User: The target is bacterial 2-amino-4-hydroxy-6-hydroxymethyldihydropteridine pyrophosphokinase.

Target sequence: MLHTAYIAMGSNIGDRELNLLRAVAELGKLPGSKITALSAFYETEPVGPPQDNYLNAALRLATDLEPAELLGKLQRIERDSFDRKRETKWGPRRMDLDILLFDDLILDTPDLVIPHPRLHERRFALAPLKEIAPDAIHPGLGKTVSQLLRAAPNTGKVRKV

Starting minibinder: MEEPLKLLRGYDKELGDFTYDIEIKEEVPDDTAELILRVLLERAPRKNIKFIEKRFGVKFKRR

Here is the predicted structure of the unmutated complex.
Amino acid sequence: MLHTAYIAMGSNIGDRELNLLRAVAELGKLPGSKITALSAFYETEPVGPPQDNYLNAALRLATDLEPAELLGKLQRIERDSFDRKRETKWGPRRMDLDILLFDDLILDTPDLVIPHPRLHERRFALAPLKEIAPDAIHPGLGKTVSQLLRAAPNTGKVRKV
Amino acid sequence: MEEPLKLLRGYDKELGDFTYDIEIKEEVPDDTAELILRVLLERAPRKNIKFIEKRFGVKFKRR
């Protein structure tokens, strides 16, 4: 069964541009999957402690993978391709891959929450997502991505680069 | 696992500008490679757009 998933990508350490491009390549290789849209890259100010700006993007993935399977693949990419083994709770991230939306699914488990629980608060995810899916509906809130971006808190600058 | 993409940034004296030299591994699907090239060209200086199009034989429509 073919699903539509939206995935956020973010990097604020190392060669951020190369990191995002490599993540796109890895996602394009996923079994039973095809990238059907890719946003431009956006420079964003981090929330929380001072650190380097993020480079963010979003993509649409057509995939046979179920939500938990997709999460496992994303975690493997973060670990194996971007050296996630030495992660810290508070430090910069070489690559973050998050599921923003998966079909019209609402899932809330200890291991996976879909739609992403903070999507509606995050301009850095909503801006690239709006570029590729302005009319997609957040099933929990009943609002389009465009509506969510307009309503999102004005935190940090997000700029297409 | 071997890196699916290598990107070298350089300077081309004949072009008089900075360049991108990209290698995308065979296992990356063609449509994914096209998306990667499109994003890279949108980010490159104007001079590099012509160079990349000539070197890789691709055409892009800007939107």

Reply: Every structure and outcome here is a computed prediction, with no laboratory measurement behind it.

User: What happens in the first step, with L7W in the binder's first strand and T32V in its first helix?

Reply: Predicted affinity is much lower, so the starting design remains the parent. L7 only grazes target E17, L18 and L21, while T32 rests against target V24 and G28. The variant has no reliable pose, so crowding by tryptophan or loss of the threonine hydroxyl can only be guessed at.

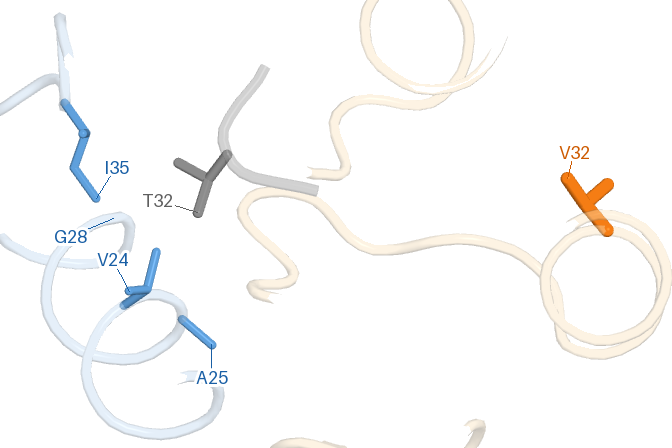
T32V, laid onto the parent's pose near target V24, A25, G28 and I35, with the old side chain gray, the new one orange and target residues blue. The close-ups each come from a single predicted structure, whose polar contacts are dashed; some don't hold up in repeat predictions, and the text doesn't count them.

User: What about I36A and V39L, both in that helix?

Reply: They are predicted to impair binding severely. In the parent, I36 covers target V24 and A25, and V39 meets target L38 and F41. The variant cannot be placed with confidence. Both positions stay nonpolar, which suggests that size and shape matter too.

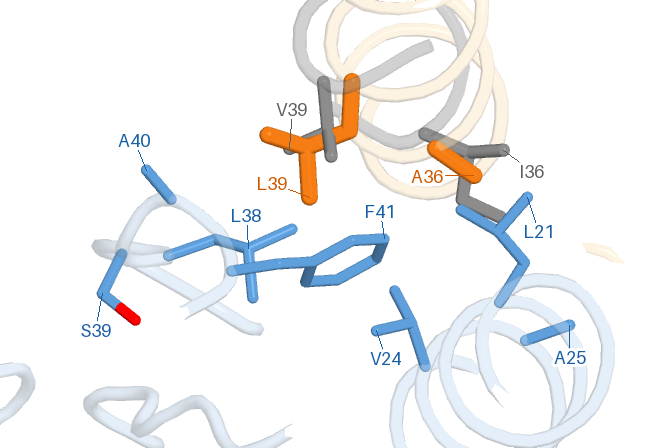
V39L and I36A with target L21, V24, A25, L38, S39, A40 and F41.

User: And I22V in the second strand, with K59T in the fourth?

Reply: Predicted affinity is higher, and this becomes the parent. Neither position touches the target consistently, before or after. Elsewhere, binder R43 gains a hydrogen bond to the backbone of target V161, and binder L35 loses contact with target L38. Any benefit is probably indirect and cannot be assigned to either substitution alone.

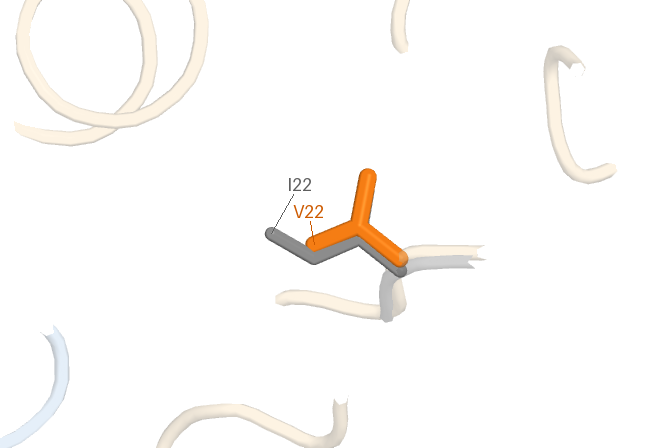
I22V, with no target residue close enough to draw.

User: How do Y20R, in the second strand, and V39N fare?

Reply: The pair is inferior by the score and is dropped. Binder Y20 hydrogen-bonds to target E17, whereas arginine forms a salt bridge with target D15 and lies against L18. Asparagine keeps valine's contacts with target L38 and F41 and bonds to the S39 backbone, but loses L21. The pose also shifts, separating binder E3 from target R22 and binder P4 from target A25, which may outweigh the new bonds.

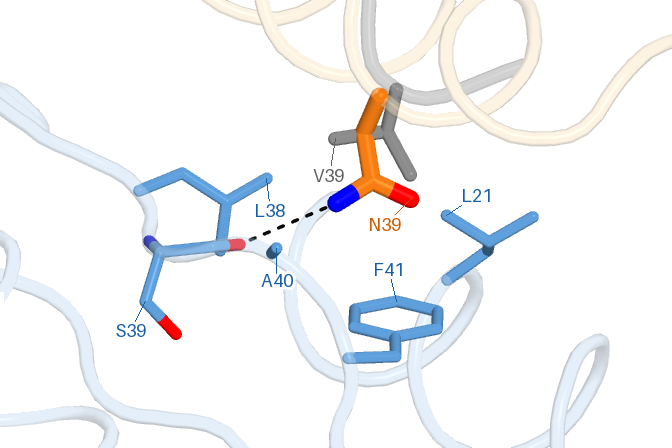
V39N with target L21, L38, S39, A40 and F41.

User: Next is L5F, in the first strand, with T32F.

Reply: By the score, this is far inferior. L5 sits on target L21, and T32 on target V24 and G28. No dependable pose emerges, but the aromatic rings may be too large, especially where the binder lies close against a glycine.

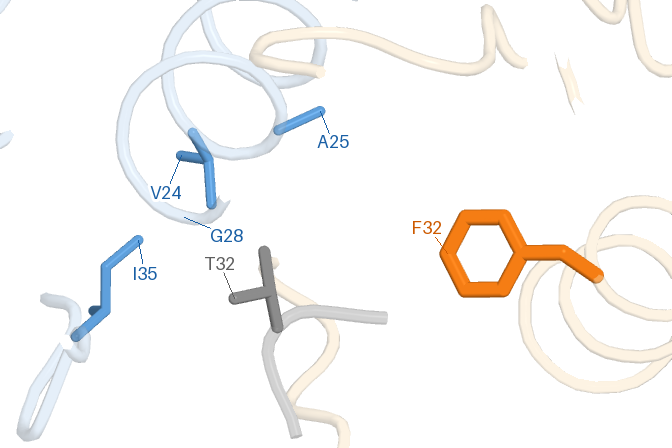
T32F, laid onto the parent's pose, with target V24, A25, G28 and I35.

User: What if L5F comes with P4M, in the loop just before it?

Reply: Predicted affinity again falls sharply, and the binder's placement is uncertain. The parent's P4 nestles against target A25 and E26, beside the L5 contact with target L21. Methionine removes proline's backbone restraint, though L5F, common to both steps, could also be responsible.

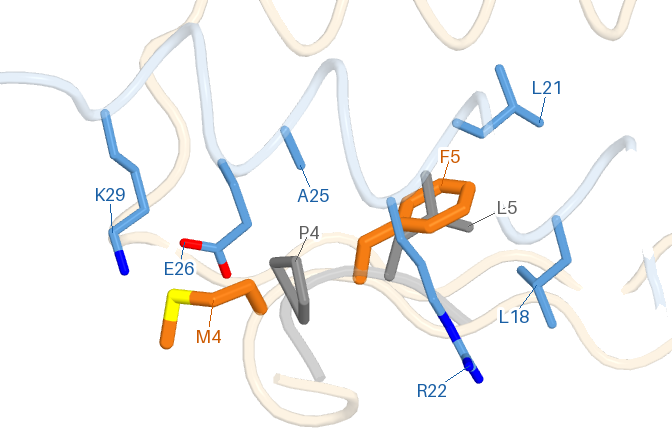
L5F and P4M with target L18, L21, R22, A25, E26 and K29.

User: What do the loop substitutions E2S and E27D do?

Reply: The score is essentially unchanged, so the parent stays. Binder position 2 goes from no stable contact to brushing target E26. D27 preserves both the packing and the salt bridge that E27 makes with target K29, as suits a shorter side chain of the same charge.

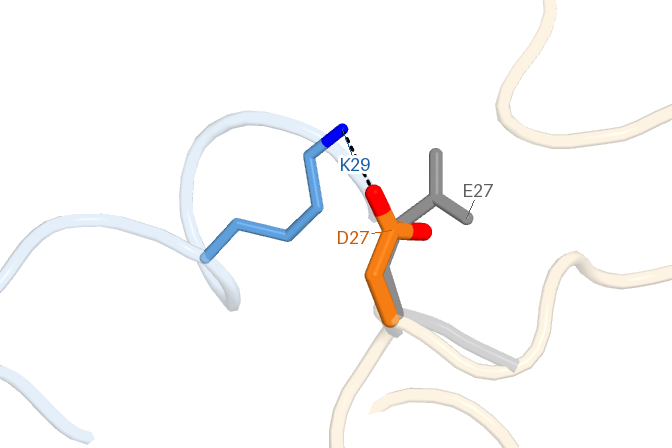
E27D with target K29.

User: How about V28T, in the loop before the first helix, with R43T in the helix?

Reply: This is predicted to impair binding. T28 still meets target A25, as valine does. R43 lies against target E17 and F41, forms a salt bridge with E17 and reaches the V161 backbone; threonine offers only a hydrogen bond to E17. Lost reach and charge are a plausible cause, though binder V39 also slips off target L21.

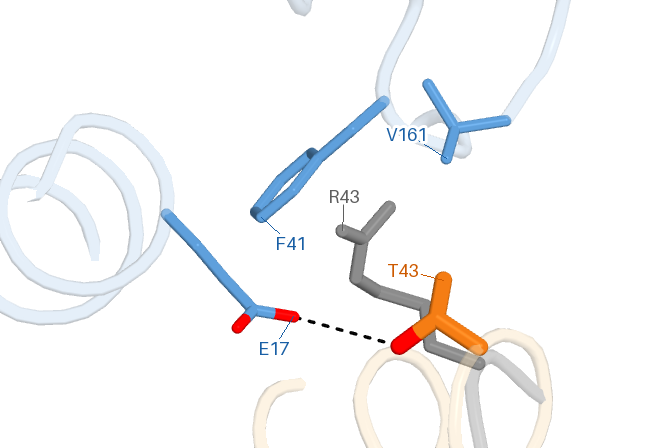
R43T with target E17, F41 and V161.

User: And L35E with R43Y, both helical?

Reply: The variant is far inferior by the score and has no trustworthy pose. The parent's L35 contacts target I35, a nonpolar partner poorly suited to a carboxylate. Tyrosine, meanwhile, cannot reproduce arginine's salt bridge to target E17. Either could contribute.

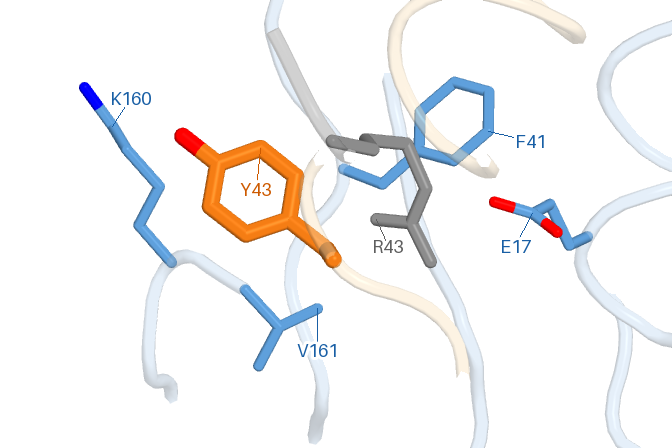
R43Y, laid onto the parent's pose, with target E17, F41, K160 and V161.

User: What follows from R9Y, in the first strand, and R43M?

Reply: Predicted affinity is much lower. R9 forms salt bridges with target D15 and E17, while Y9 makes no lasting contact. M43 retains the packing against target E17 and F41 but gives up the salt bridge and the bond to V161. This acidic patch seems to need positive charge, which packing alone does not replace.

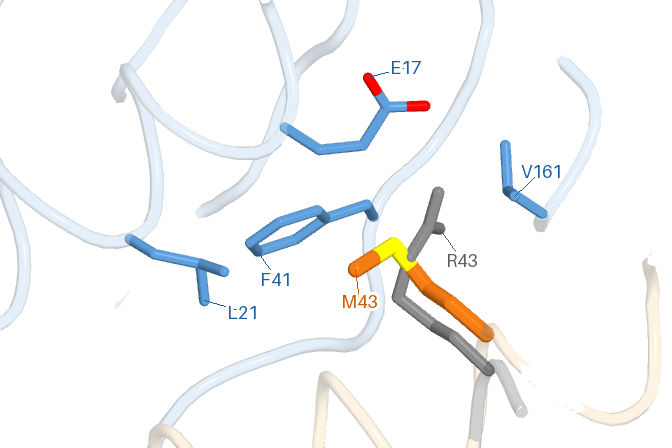
R43M with target E17, L21, F41 and V161.

User: What about P4N and V28D?

Reply: Together they are predicted to impair binding greatly. Binder P4 and V28 both lean on target A25, and P4 also on E26. With no convincing pose, the reason is an inference: an amide and a carboxylate are poor partners for alanine's methyl group.

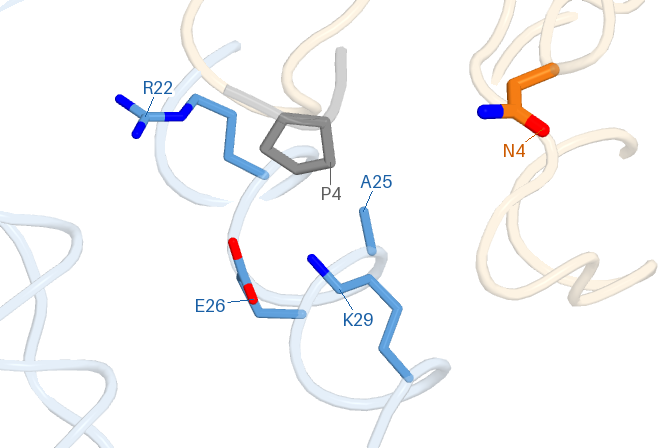
P4N, laid onto the parent's pose, with target R22, A25, E26 and K29.

User: And E3H, in the opening loop, with L7K?

Reply: The score marks this as far inferior, and the pose is unresolved. Binder E3 has a salt bridge to target R22, and L7 now rests on target L18. Histidine removes the negative charge, while lysine brings a charge to a hydrophobic contact, so both may be mismatched.

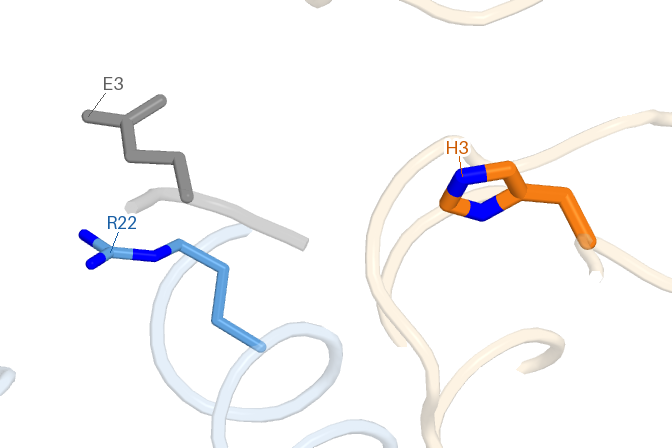
E3H, laid onto the parent's pose, with target R22.

User: How does E3Q do alongside Y20S?

Reply: Predicted affinity drops steeply. Neutral Q3 loses glutamate's hold on target R22, and S20 merely skims target L18 in place of tyrosine's bond to E17. The binder shifts, with P4 leaving target A25 and E26, and L5 leaving target L21. E3 may help anchor this end of the binder, although Y20S could share the blame.

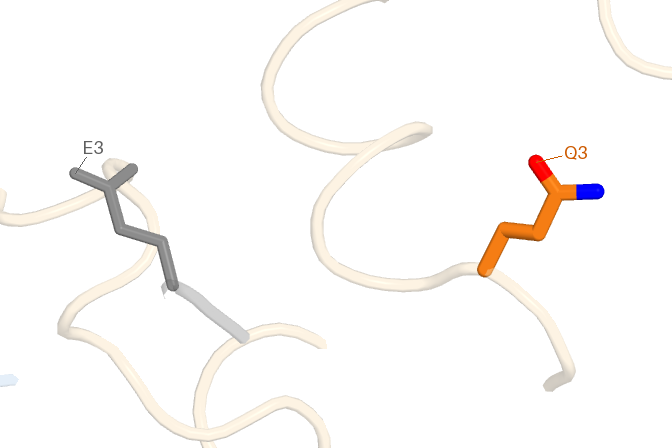
E3Q, with the old binder laid onto the new pose and no target residue close enough to draw.

User: What about D17V, in the binder's second strand, with E27G?

Reply: These are predicted to improve binding, and the variant becomes the parent. Binder position 17 has no regular target contact with either side chain. G27 gives up the salt bridge and hardly reaches target K29, so that bridge appears dispensable. The contacts do not explain the gain; valine might favor the strand, or glycine ease the loop.

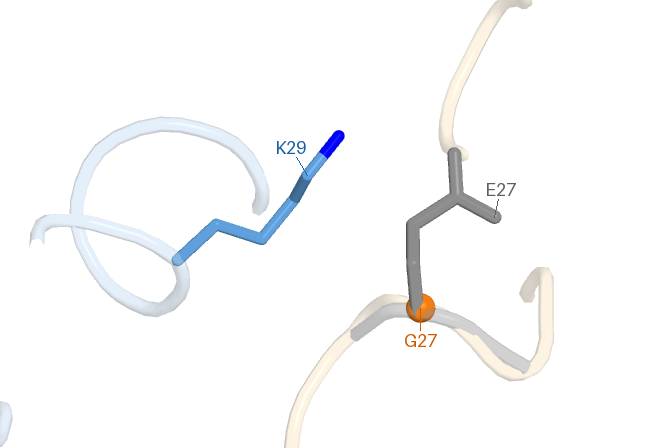
E27G with target K29.

User: What do Y20R and V39N do on this parent?

Reply: Here predicted affinity is much lower. Y20 has no consistent contact in this parent, and R20 adds a salt bridge to target E17. N39 keeps target L21 and F41, adds L38 and bonds to the S39 backbone. However, binder R38 and R43 lose their hydrogen bonds to the backbones of target L38 and V161, and binder L40 leaves target L21. The local gains may come at the neighbors' expense.

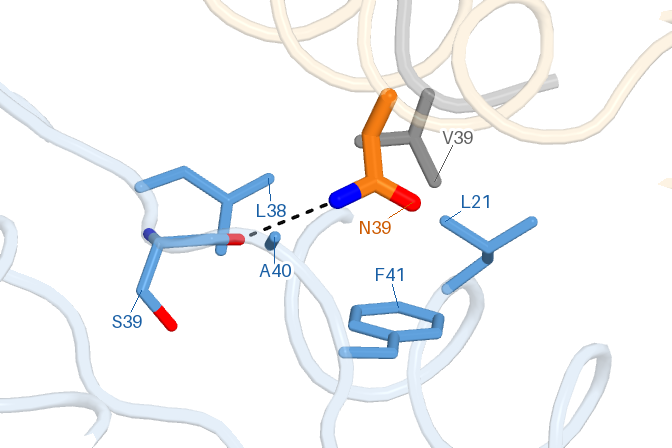
V39N with target L21, L38, S39, A40 and F41.

User: And V39N with its helix neighbor L40A?

Reply: That combination is far inferior by the score. Binder V39 and L40 both cover target L21, and neither replacement does. N39 contacts target L38, F41 and the S39 backbone, but the backbone bonds made by binder R38 and R43 vanish again. Binder L7 picks up target L21, apparently without compensating.

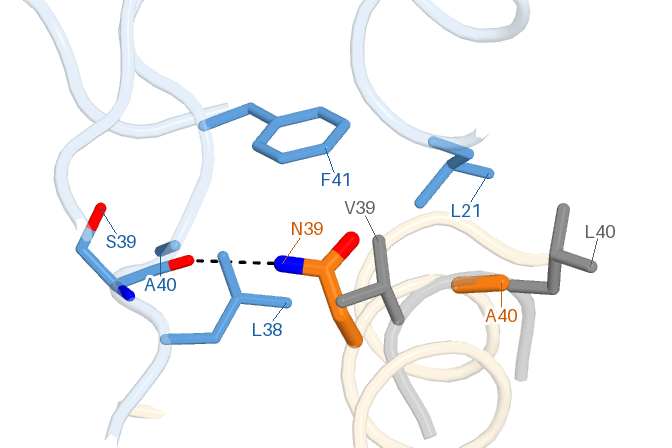
V39N and L40A with target L21, L38, S39, A40 and F41.

User: What if V39N accompanies F18P, in the second strand?

Reply: Predicted affinity is lower. Binder position 18 stays clear of the target either way, though proline could disturb the strand. N39 again trades target L21 for L38 and the S39 backbone, and the same arginine backbone bonds disappear. V39N is never tested alone, but the pattern suggests that an amide suits this largely hydrophobic site poorly.

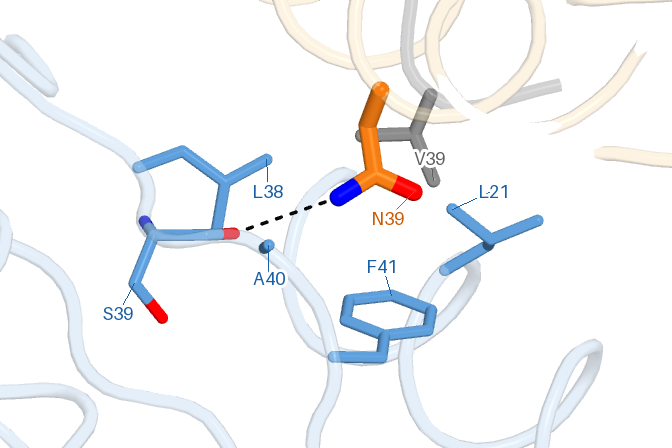
V39N with target L21, L38, S39, A40 and F41.

User: How do L35K and R43Y fare?

Reply: They are predicted to impair binding heavily, leaving no credible pose. In the parent, L35 lies against target I35 and L38, where lysine would introduce a charge. Tyrosine again removes the charge that pairs with target E17. Since R43Y accompanies both L35E and L35K, their separate effects remain unknown.

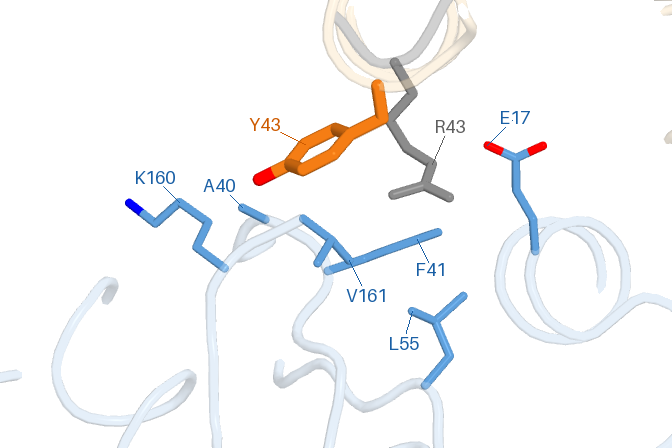
R43Y, laid onto the parent's pose, with target E17, A40, F41, L55, K160 and V161.

User: Which design is best overall?

Reply: The one carrying D17V, I22V, E27G and K59T. It is far superior to the start by the score, and its interface is predicted with confidence.

Final sequence: MEEPLKLLRGYDKELGVFTYDVEIKEGVPDDTAELILRVLLERAPRKNIKFIEKRFGVTFKRR

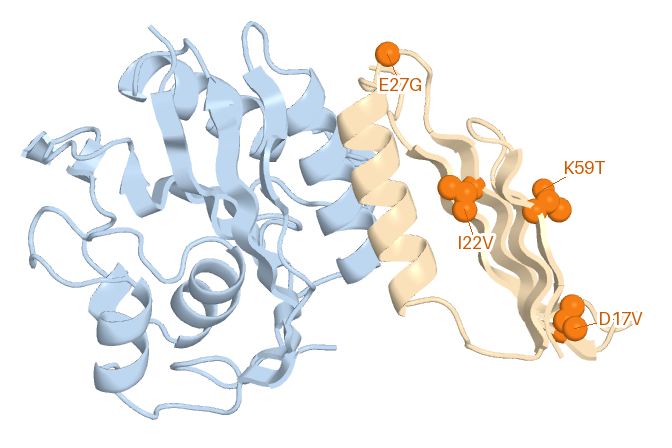
The final complex, with the target pale blue, the binder pale orange and side chains that differ from the start as orange spheres.

User: What does this target want from a binder?

Reply: The predictions favor a closely fitted nonpolar center. Binder L5, L7, V39 and L40 cover target L18, L21 and F41. Binder P4, V28, T32 and I36 fit against target V24, A25 and G28, while binder L35 meets target I35 and L38. Aliphatic side chains suit these positions, with proline at 4 and a compact threonine at 32.

Around that center, the predictions favor complementary charges: binder E3 for target R22, R9 for target D15 and E17, and R43 for target E17, with enough length to reach the V161 backbone. Binder D31 pairing with target K34 and R38 bonding to the target L38 backbone also persist, though neither is varied.

They disfavor adding aromatic bulk or polar groups to the center, trimming its side chains, or removing the charges at binder positions 3, 9 and 43. The predicted gains come from the rim and from positions away from the interface. Because every step pairs substitutions, these preferences for individual positions remain inferences.